Antibody variants against a Streptomyces peptidoglycan-binding domain

Our target was a Streptomyces protein containing a peptidoglycan-binding domain. The site was a largely polar patch formed by a helix and nearby loops.

Here is the target sequence: MPTAPTADSVGSAQPGESQTVTGPVLRRGDKGPEVAELQQRLRQLSFYTHDITGNFNIQVENSVRSYQSARGISAEPGVYDAATRRSLESETSETSEPD

And here is the starting antibody Fv: VH: EVQLVESGGGLVQPGGSLRLSCAASGFTFSDYYMNWVRQAPGKGLEWVGEISLTSLGGTTHYAESVKGRFTISRDDSKNSLYLQMNSLKTEDTAVYYCARDDYYESGGIYTYNGFDPWGQGTTVTVSS VL: DIVMTQTPLSLSVTPGQPASISCKSSQSLPEDDGLYYLNWVLQKPGQSPQRLIYEASKRASGVPDRFSGSGSGTDFTLKISRVEAEDVGVYYCMQNESTITFGQGTKLEIK

Here is the predicted structure of the unmutated complex.
């Protein structure tokens, strides 16, 4: 049980990652740099084939849904939740370069 | 030929309910997102909501003006789209159109070309 | 939501003369592989809406070549090189980048 008022401590599990995967839940209609990062990570795996727009549109929603299905992730379809983020970030690299 | 035909419109009192239907023919209905769009008398077009493919979970999204009161559903075995309208208000008076989303996914490539076709519309009048 | 603003809201044109309708979005619409997903819809008197232009500049099947679309970013234009009597109706721009929104419409009438 995590200690609520204390900051999340780094709890190493296999393979020694943090106990929290930080970042907002993203869904249809959201926009901003977190959506752009999601688009870039999905594009690294060829689940997303369009420009990086920062807009969570129908194409992003379908790409998340396809990714979740391909990885057997039990989550709300098309919603980029903590479980989906954990999976996607584990197999993609962070990018800071604009395209 | 590709065709959409709405039905179920009529006169209803405020607070009442009504269910609209849209019958599709001439295309593989289950492959397409579907939308409802309405037009109040003398006004422009207003998007009401969408429904995804059943294979994608049948996920729906709604305009804020109808969220919580309207429900979109589909029955692919009957090539039919539905709009259940509850707690109707006078401002819901409009012609209601169904429209096929010309959104297509093949081989990981998505294309989106607006709505084609549109149905002929069915009229809903909410008045006391 | 992305607000689409059309100008003018009403247009009266002598047959054979050109017409131009502006559609401006409240946010820059992103380019996707050189394409903008901006649509123009025509509703003729007494009829349901019909697709006119998609991807900002591509004519739908059966649309005469006197109709052309252009634009980028926030600014999109529909042009009719020679207005004919059958072109009367209300023209709407439509975007689908986040939710789906329409412009207010531009009524085209013959003078």
């Amino acid at each position: 049980m995590p200690t609520a008022p204390t900051a999340d401590s780094v709890g190493s599990a296999q393979p020694g990652e943090s106990q929290t995967v930080t970042g907002p839940v993203l869904r249809r209609g959201d926009k901003g740099p977190e959506v752009a990062e999601l688009q870039q990570r999905l594009r690294q795996l060829s689940f997303y084939t369009h420009d990086i727009t920062g807009n969570f549109n129908i194409q992003v929603e379908n790409s998340v849904r396809s990714y979740q299905s391909a990885r057997g992730i039990s989550a709300e379809p098309g919603v980029y939740d903590a479980a989906t983020r954990r999976s996607l970030e584990s197999e993609t690299s962070e990018t800071s370069e604009p395209d | 030929e590709v065709q959409l035909v709405e039905s179920g419109g009529g006169l209803v009192q405020p607070g009442g309910s009504l269910r609209l239907s849209c019958a599709a023919s001439g295309f593989t209905f289950s492959d397409y997102y579907m939308n409802w769009v309405r037009q109040a008398p003398g006004k422009g077009l207003e998007w009401v909501g969408e429904i995804s493919l059943t294979s994608l979970g049948g996920t729906t999204h709604y305009a804020e003006s109808v969220k919580g009161r309207f429900t979109i559903s589909r029955d692919d075995s009957k090539n039919s789209l539905y709009l259940q309208m509850n707690s109707l208000k006078t401002e819901d008076t409009a012609v209601y159109y169904c429209a096929r989303d010309d959104y297509y996914e093949s081989g990981g490539i998505y294309t989106y070309n607006g709505f084609d076709p549109w149905g002929q519309g069915t009229t809903v009048t909410v008045s006391s | 939501d992305i607000v689409m603003t059309q100008t003018p809201l009403s247009l009266s044109v002598t047959p054979g003369q050109p017409a131009s309708i502006s559609c401006k979005s409240s946010q820059s619409l992103p380019e996707d592989d050189g394409l903008y997903y901006l649509n123009w819809v025509l509703q003729k008197p007494g009829q349901s809406p019909q697709r006119l232009i998609y991807e900002a500049s591509k004519r739908a099947s059966g649309v005469p070549d006197r109709f052309s679309g252009s634009g980028s970013g926030t600014d999109f234009t529909l042009k009719i090189s020679r207005v004919e009597a059958e072109d009367v109706g209300v023209y709407y721009c439509m975007q689908n980048e986040s939710t789906i929104t329409f412009g207010q419409g531009t009524k085209l009438e013959i003078k």

Numbering runs sequentially along each chain. Antibody residues are marked VH or VL, and unmarked residues belong to the target. Initially, VH met R28 and the helix residues I58, E61, N62 and R65, while VL lay against loop residues including H50, D51 and N55. Every structure here was predicted, and every outcome came from comparing computed interfaces, with nothing measured. Each variant was built on the best design so far, which I call the template.

1. We began with VH E105D, at a CDR-H3 glutamate with no lasting target contact. If this substitution was introduced, binding was predicted to stay about the same. Aspartate was just as unengaged, so side-chain length probably mattered little, and the template stood.

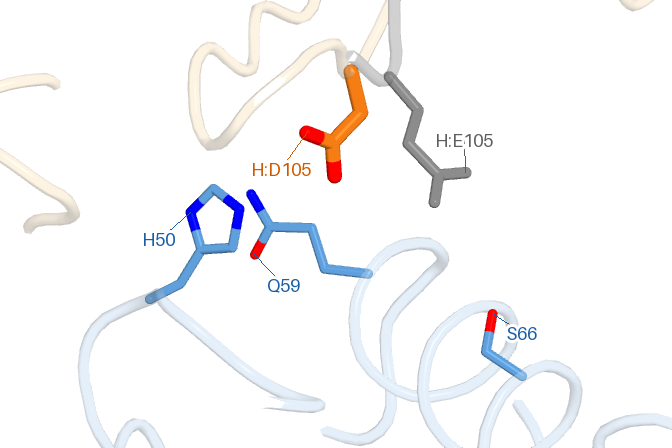
VH E105D is shown with the old side chain gray, the new one orange, and target H50, Q59 and S66 blue. Here and below, any dashes link polar atoms that lie close in one sampled model; the description keeps to bonds found in a majority of the models.

2. VL D32K reversed the charge of a CDR-L1 aspartate that lay against H50 and hydrogen-bonded to it and to the D51 backbone. Should this change be made, the prediction ran, recognition would deteriorate sharply. No reliable pose emerged, but losing those bonds may have outweighed any relief of repulsion from D51. Aspartate stayed.

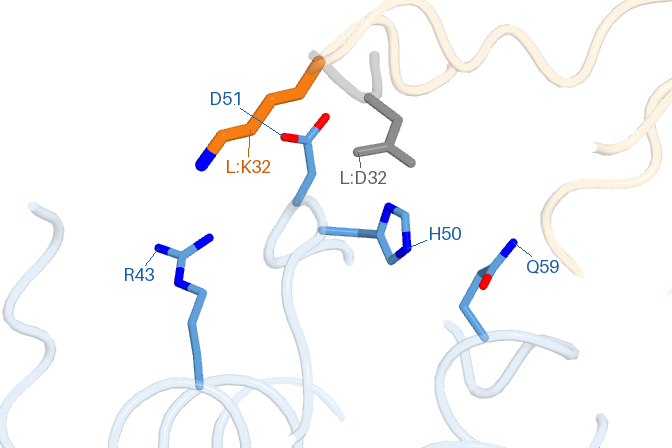
VL D32K is shown with target R43, H50, D51 and Q59.

3. VH Y103P removed a CDR-H3 tyrosine that leaned on I58 and hydrogen-bonded to N62. With proline installed, the antibody was modelled as an equivalent binder, and the template stood. Proline made no lasting contact, but VH Y112 now met N57, perhaps compensating.

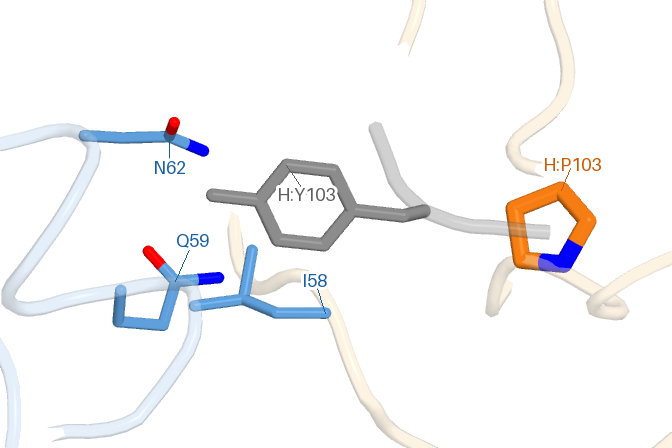
VH Y103P appears with target I58, Q59 and N62.

4. VH E105D/VL T99W changed CDR-H3 and CDR-L3 residues that had no steady hold on the target. If both were introduced, binding was expected to weaken, so neither was kept. The pose was too uncertain to read. Since VH E105D alone had been neutral, suspicion fell on the bulky tryptophan.

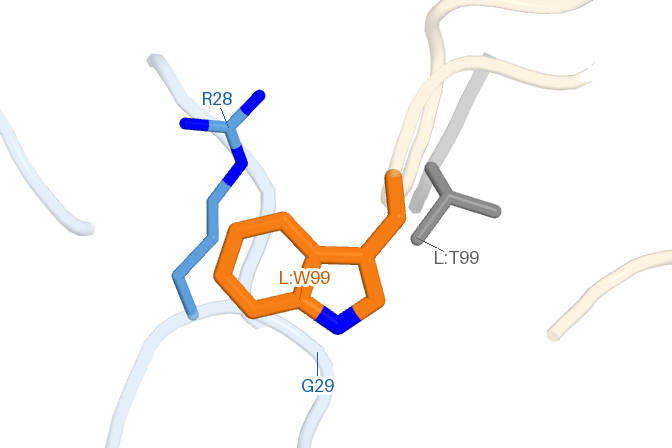
VL T99W appears with target R28 and G29.

5. VH L56F replaced a CDR-H2 leucine that rested on R65 and made a backbone hydrogen bond to it. Should this substitution be made, predicted recognition would improve, and the variant became the template. Phenylalanine covered both N62 and R65. Its flat ring, well suited to lying against amide and guanidinium groups, apparently outweighed the lost hydrogen bonds to R65 from this backbone and VH T59.

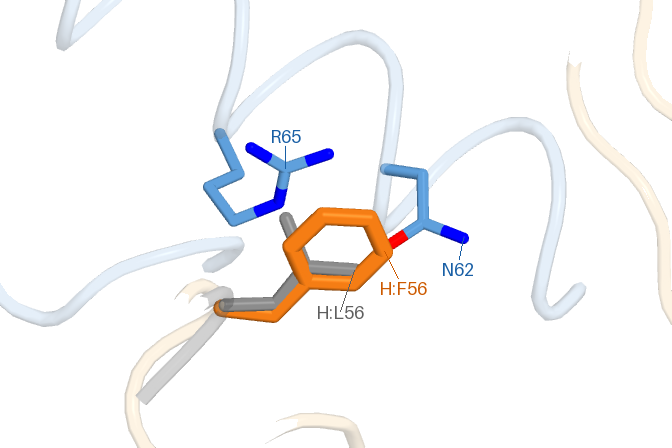
VH L56F is drawn with target N62 and R65.

6. VL E31N altered a CDR-L1 glutamate that only grazed D51 and T53. With asparagine installed, the antibody was predicted to be an inferior binder, and glutamate stayed. Asparagine had no steady partner. Although VL D32 now pressed against D51, VH Y33 and VH H61 lost hydrogen bonds to N62 and R28, respectively, and VH F56 left N62. That suggested a shift across the interface.

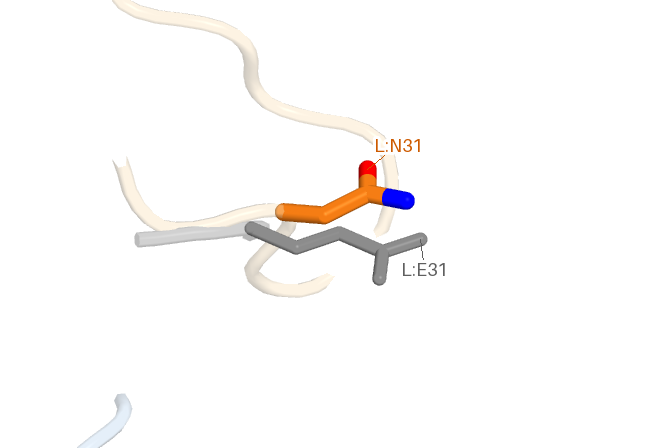
VL E31N is shown with the old binder laid onto the new pose.

7. VH T59R/VH Y110L changed a CDR-H2 threonine brushing E61 and P77, and a CDR-H3 tyrosine that lay on N62 and hydrogen-bonded through its backbone to H50. If this pair was introduced, computed binding weakened greatly, and the template stood. There was no trustworthy pose to explain why, and neither substitution could be singled out.

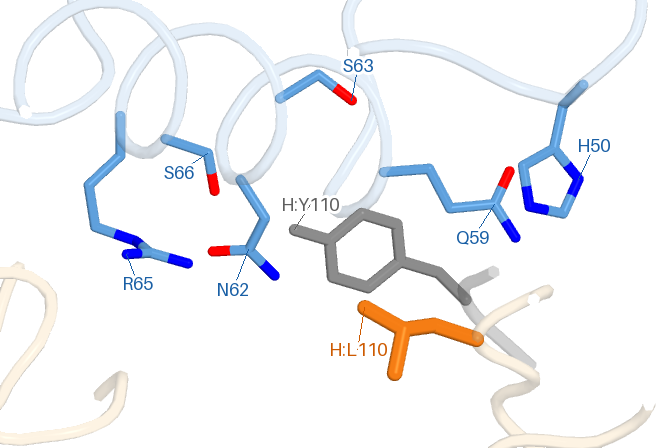
VH Y110L is overlaid on the template's pose, with target H50, Q59, N62 and R65.

8. VL T99F returned to the unengaged CDR-L3 threonine. Should it become phenylalanine, recognition was expected to improve, and this variant became the template. The ring settled against R28 and G29, probably covering enough unused loop surface to repay the loss of the VH H61 hydrogen bond to R28.

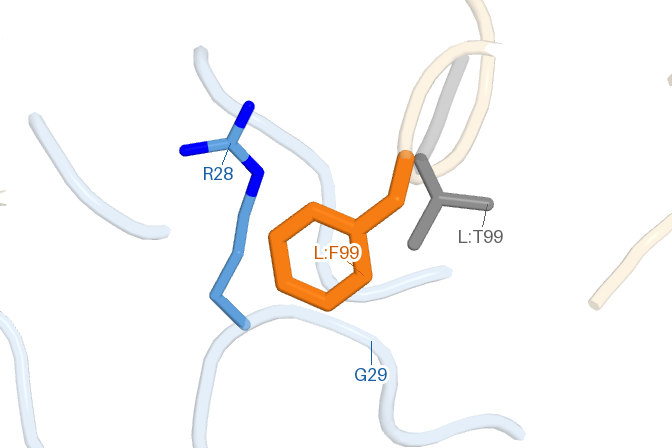
VL T99F is drawn with target R28 and G29.

9. VH I109Y/VL E31L replaced a CDR-H3 isoleucine skimming T49 and H50, and the glutamate grazing D51 and T53. With both installed, the antibody was modelled as an inferior binder, so neither was kept. Tyrosine packed against H50, while leucine kept the glutamate's faint contacts. Those contacts did not explain the decline.

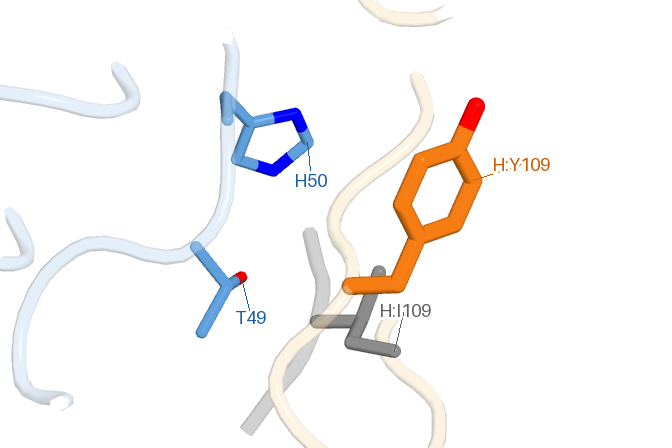
VH I109Y appears with target T49 and H50.

10. VH Y110F removed the hydroxyl from a tyrosine that now rested on Q59, its backbone still bonded to H50. If phenylalanine was introduced, predicted binding stayed about the same, and tyrosine remained. The new ring lay against H50 and Q59 without that bond, so the hydroxyl seemed dispensable.

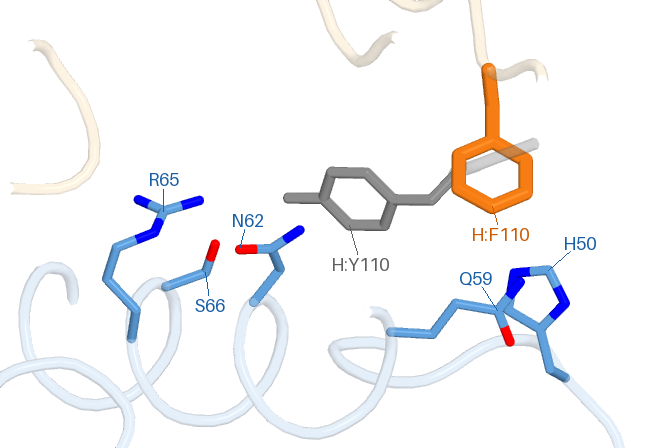
VH Y110F is shown with target H50, Q59, N62, R65 and S66.

11. VH Y110P took away that same tyrosine, ring and all, from beside H50 and Q59. Should proline go in, recognition was predicted to continue essentially unaltered, and the template stood. Proline nestled against H50, suggesting that an aromatic ring was not required here.

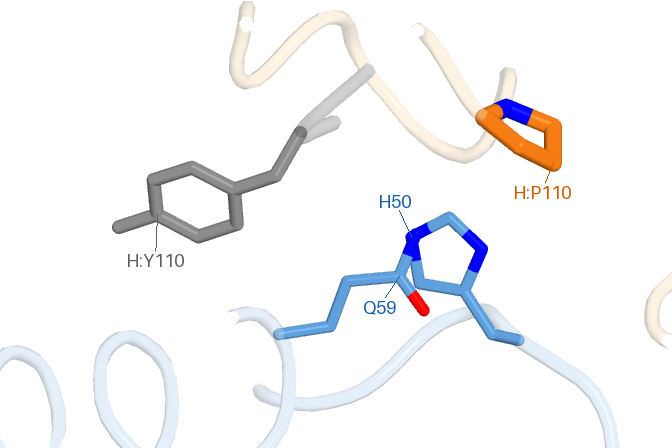
VH Y110P appears with target H50 and Q59, the old binder laid onto the new pose.

12. VH D101L/VL D33S replaced a CDR-H3 aspartate without steady contacts and a CDR-L1 aspartate whose backbone hydrogen-bonded to D51. With these installed, the antibody was predicted to be a far superior binder, and it became the template. Serine kept the backbone bond and added its own to D51, while leucine brushed I58. VH I109 also settled against H50, and VH Y112 hydrogen-bonded to N62. A neutral donor plausibly suited acidic D51 better than another acid, although the credit could not be divided between the substitutions.

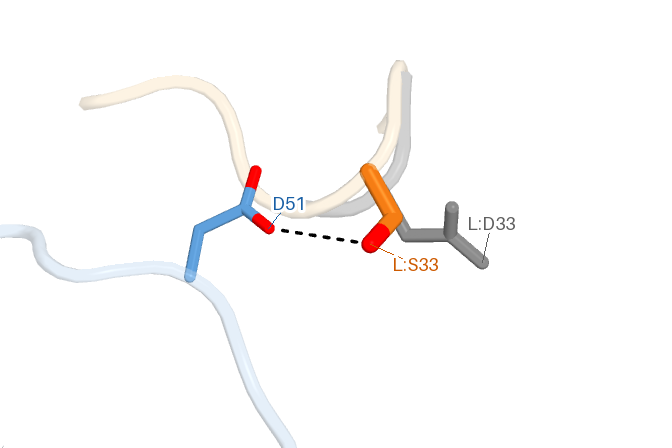
VL D33S is drawn with target D51.

13. VL E31Y revisited the glutamate at the edge of D51 and T53. If tyrosine was introduced, binding was expected to stay about the same, and glutamate remained. Tyrosine only grazed D51, so negative charge here seemed inessential.

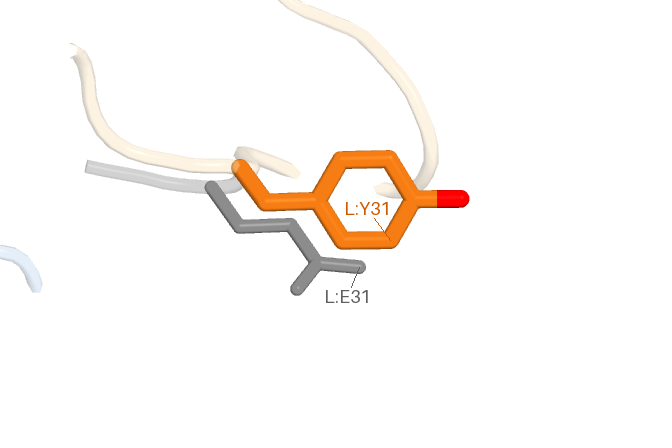
VL E31Y is seen in close-up.

14. VL F99W enlarged the ring lying against R28 and G29. Should this substitution be made, modelled recognition would deteriorate, so phenylalanine stayed. Tryptophan rested on R28 and hydrogen-bonded to its backbone, but left G29. VH H61 lost its R28 packing and E61 hydrogen bond, and VH F56 slipped off N62. The larger ring probably disturbed the fit, consistent with variant 4.

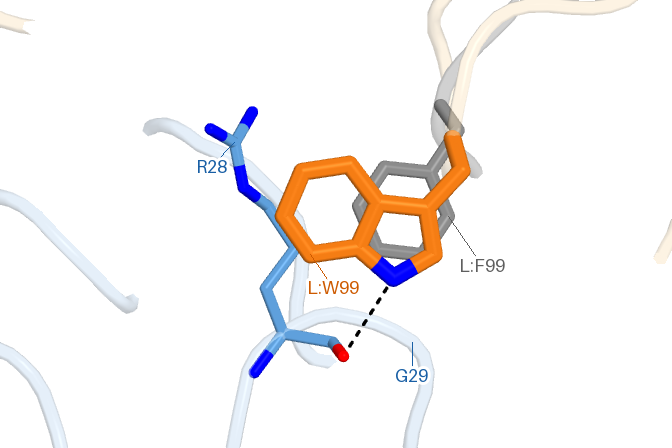
VL F99W is shown with target R28 and G29.

15. VH G107S/VH I109G changed an unengaged CDR-H3 glycine and the isoleucine now packed against T49 and H50. With both installed, the antibody was computed to be an equivalent binder, and the template stood. Each new residue merely brushed T49, suggesting that the isoleucine's packing was dispensable, at least in this pairing.

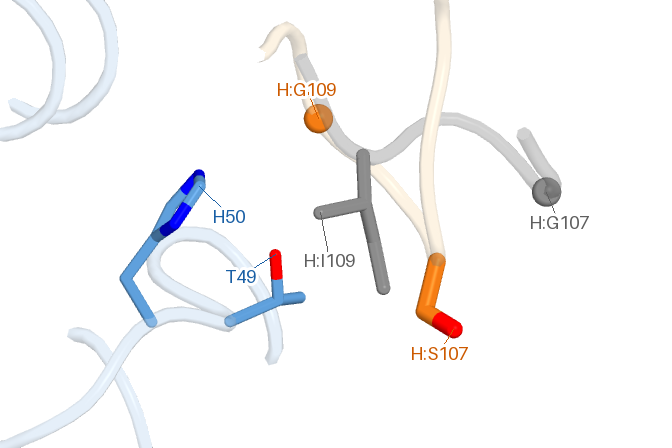
VH G107S/VH I109G appears with target T49 and H50.

The best design overall was variant 12, carrying VH L56F/VH D101L/VL D33S/VL T99F. It had a confidently modelled interface and was predicted to bind far better than the start.

Here is its sequence: VH: EVQLVESGGGLVQPGGSLRLSCAASGFTFSDYYMNWVRQAPGKGLEWVGEISLTSFGGTTHYAESVKGRFTISRDDSKNSLYLQMNSLKTEDTAVYYCARLDYYESGGIYTYNGFDPWGQGTTVTVSS VL: DIVMTQTPLSLSVTPGQPASISCKSSQSLPEDSGLYYLNWVLQKPGQSPQRLIYEASKRASGVPDRFSGSGSGTDFTLKISRVEAEDVGVYYCMQNESFITFGQGTKLEIK

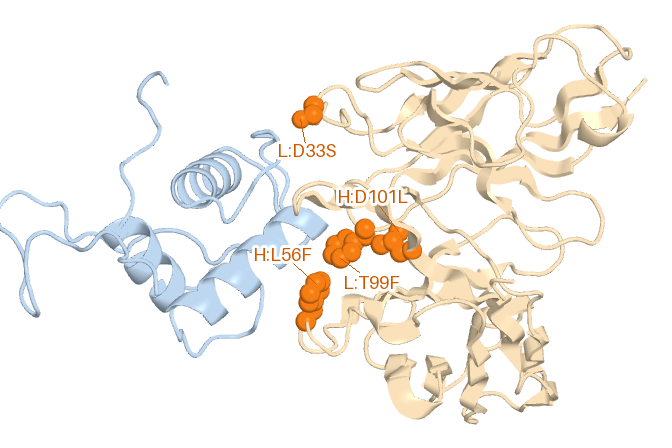
The whole final complex shows the target pale blue, the binder pale orange, and side chains differing from the start as orange spheres.

So what did this target want? The predictions favored phenylalanine at VH 56, against N62 and R65, and at VL 99, against R28 and G29. Beside H50 and D51, they favored aspartate at VL 32 and a small hydrogen-bonding serine at VL 33, the latter tested only together with leucine at VH 101.

Other supports were never varied: VH Y33 and VH Y112 on I58 and N62, VH E50 in a salt bridge with R28, VH H61 on R28 and E61, and VL E97 hydrogen-bonding to N55 and N57. VH 103 tolerated proline, and VH 110 tolerated proline or phenylalanine, so a contact did not always mean a requirement.

The predictions argued against lysine at VL 32, tryptophan at VL 99 and asparagine at VL 31, and against the pairs VH T59R/VH Y110L and VH I109Y/VL E31L.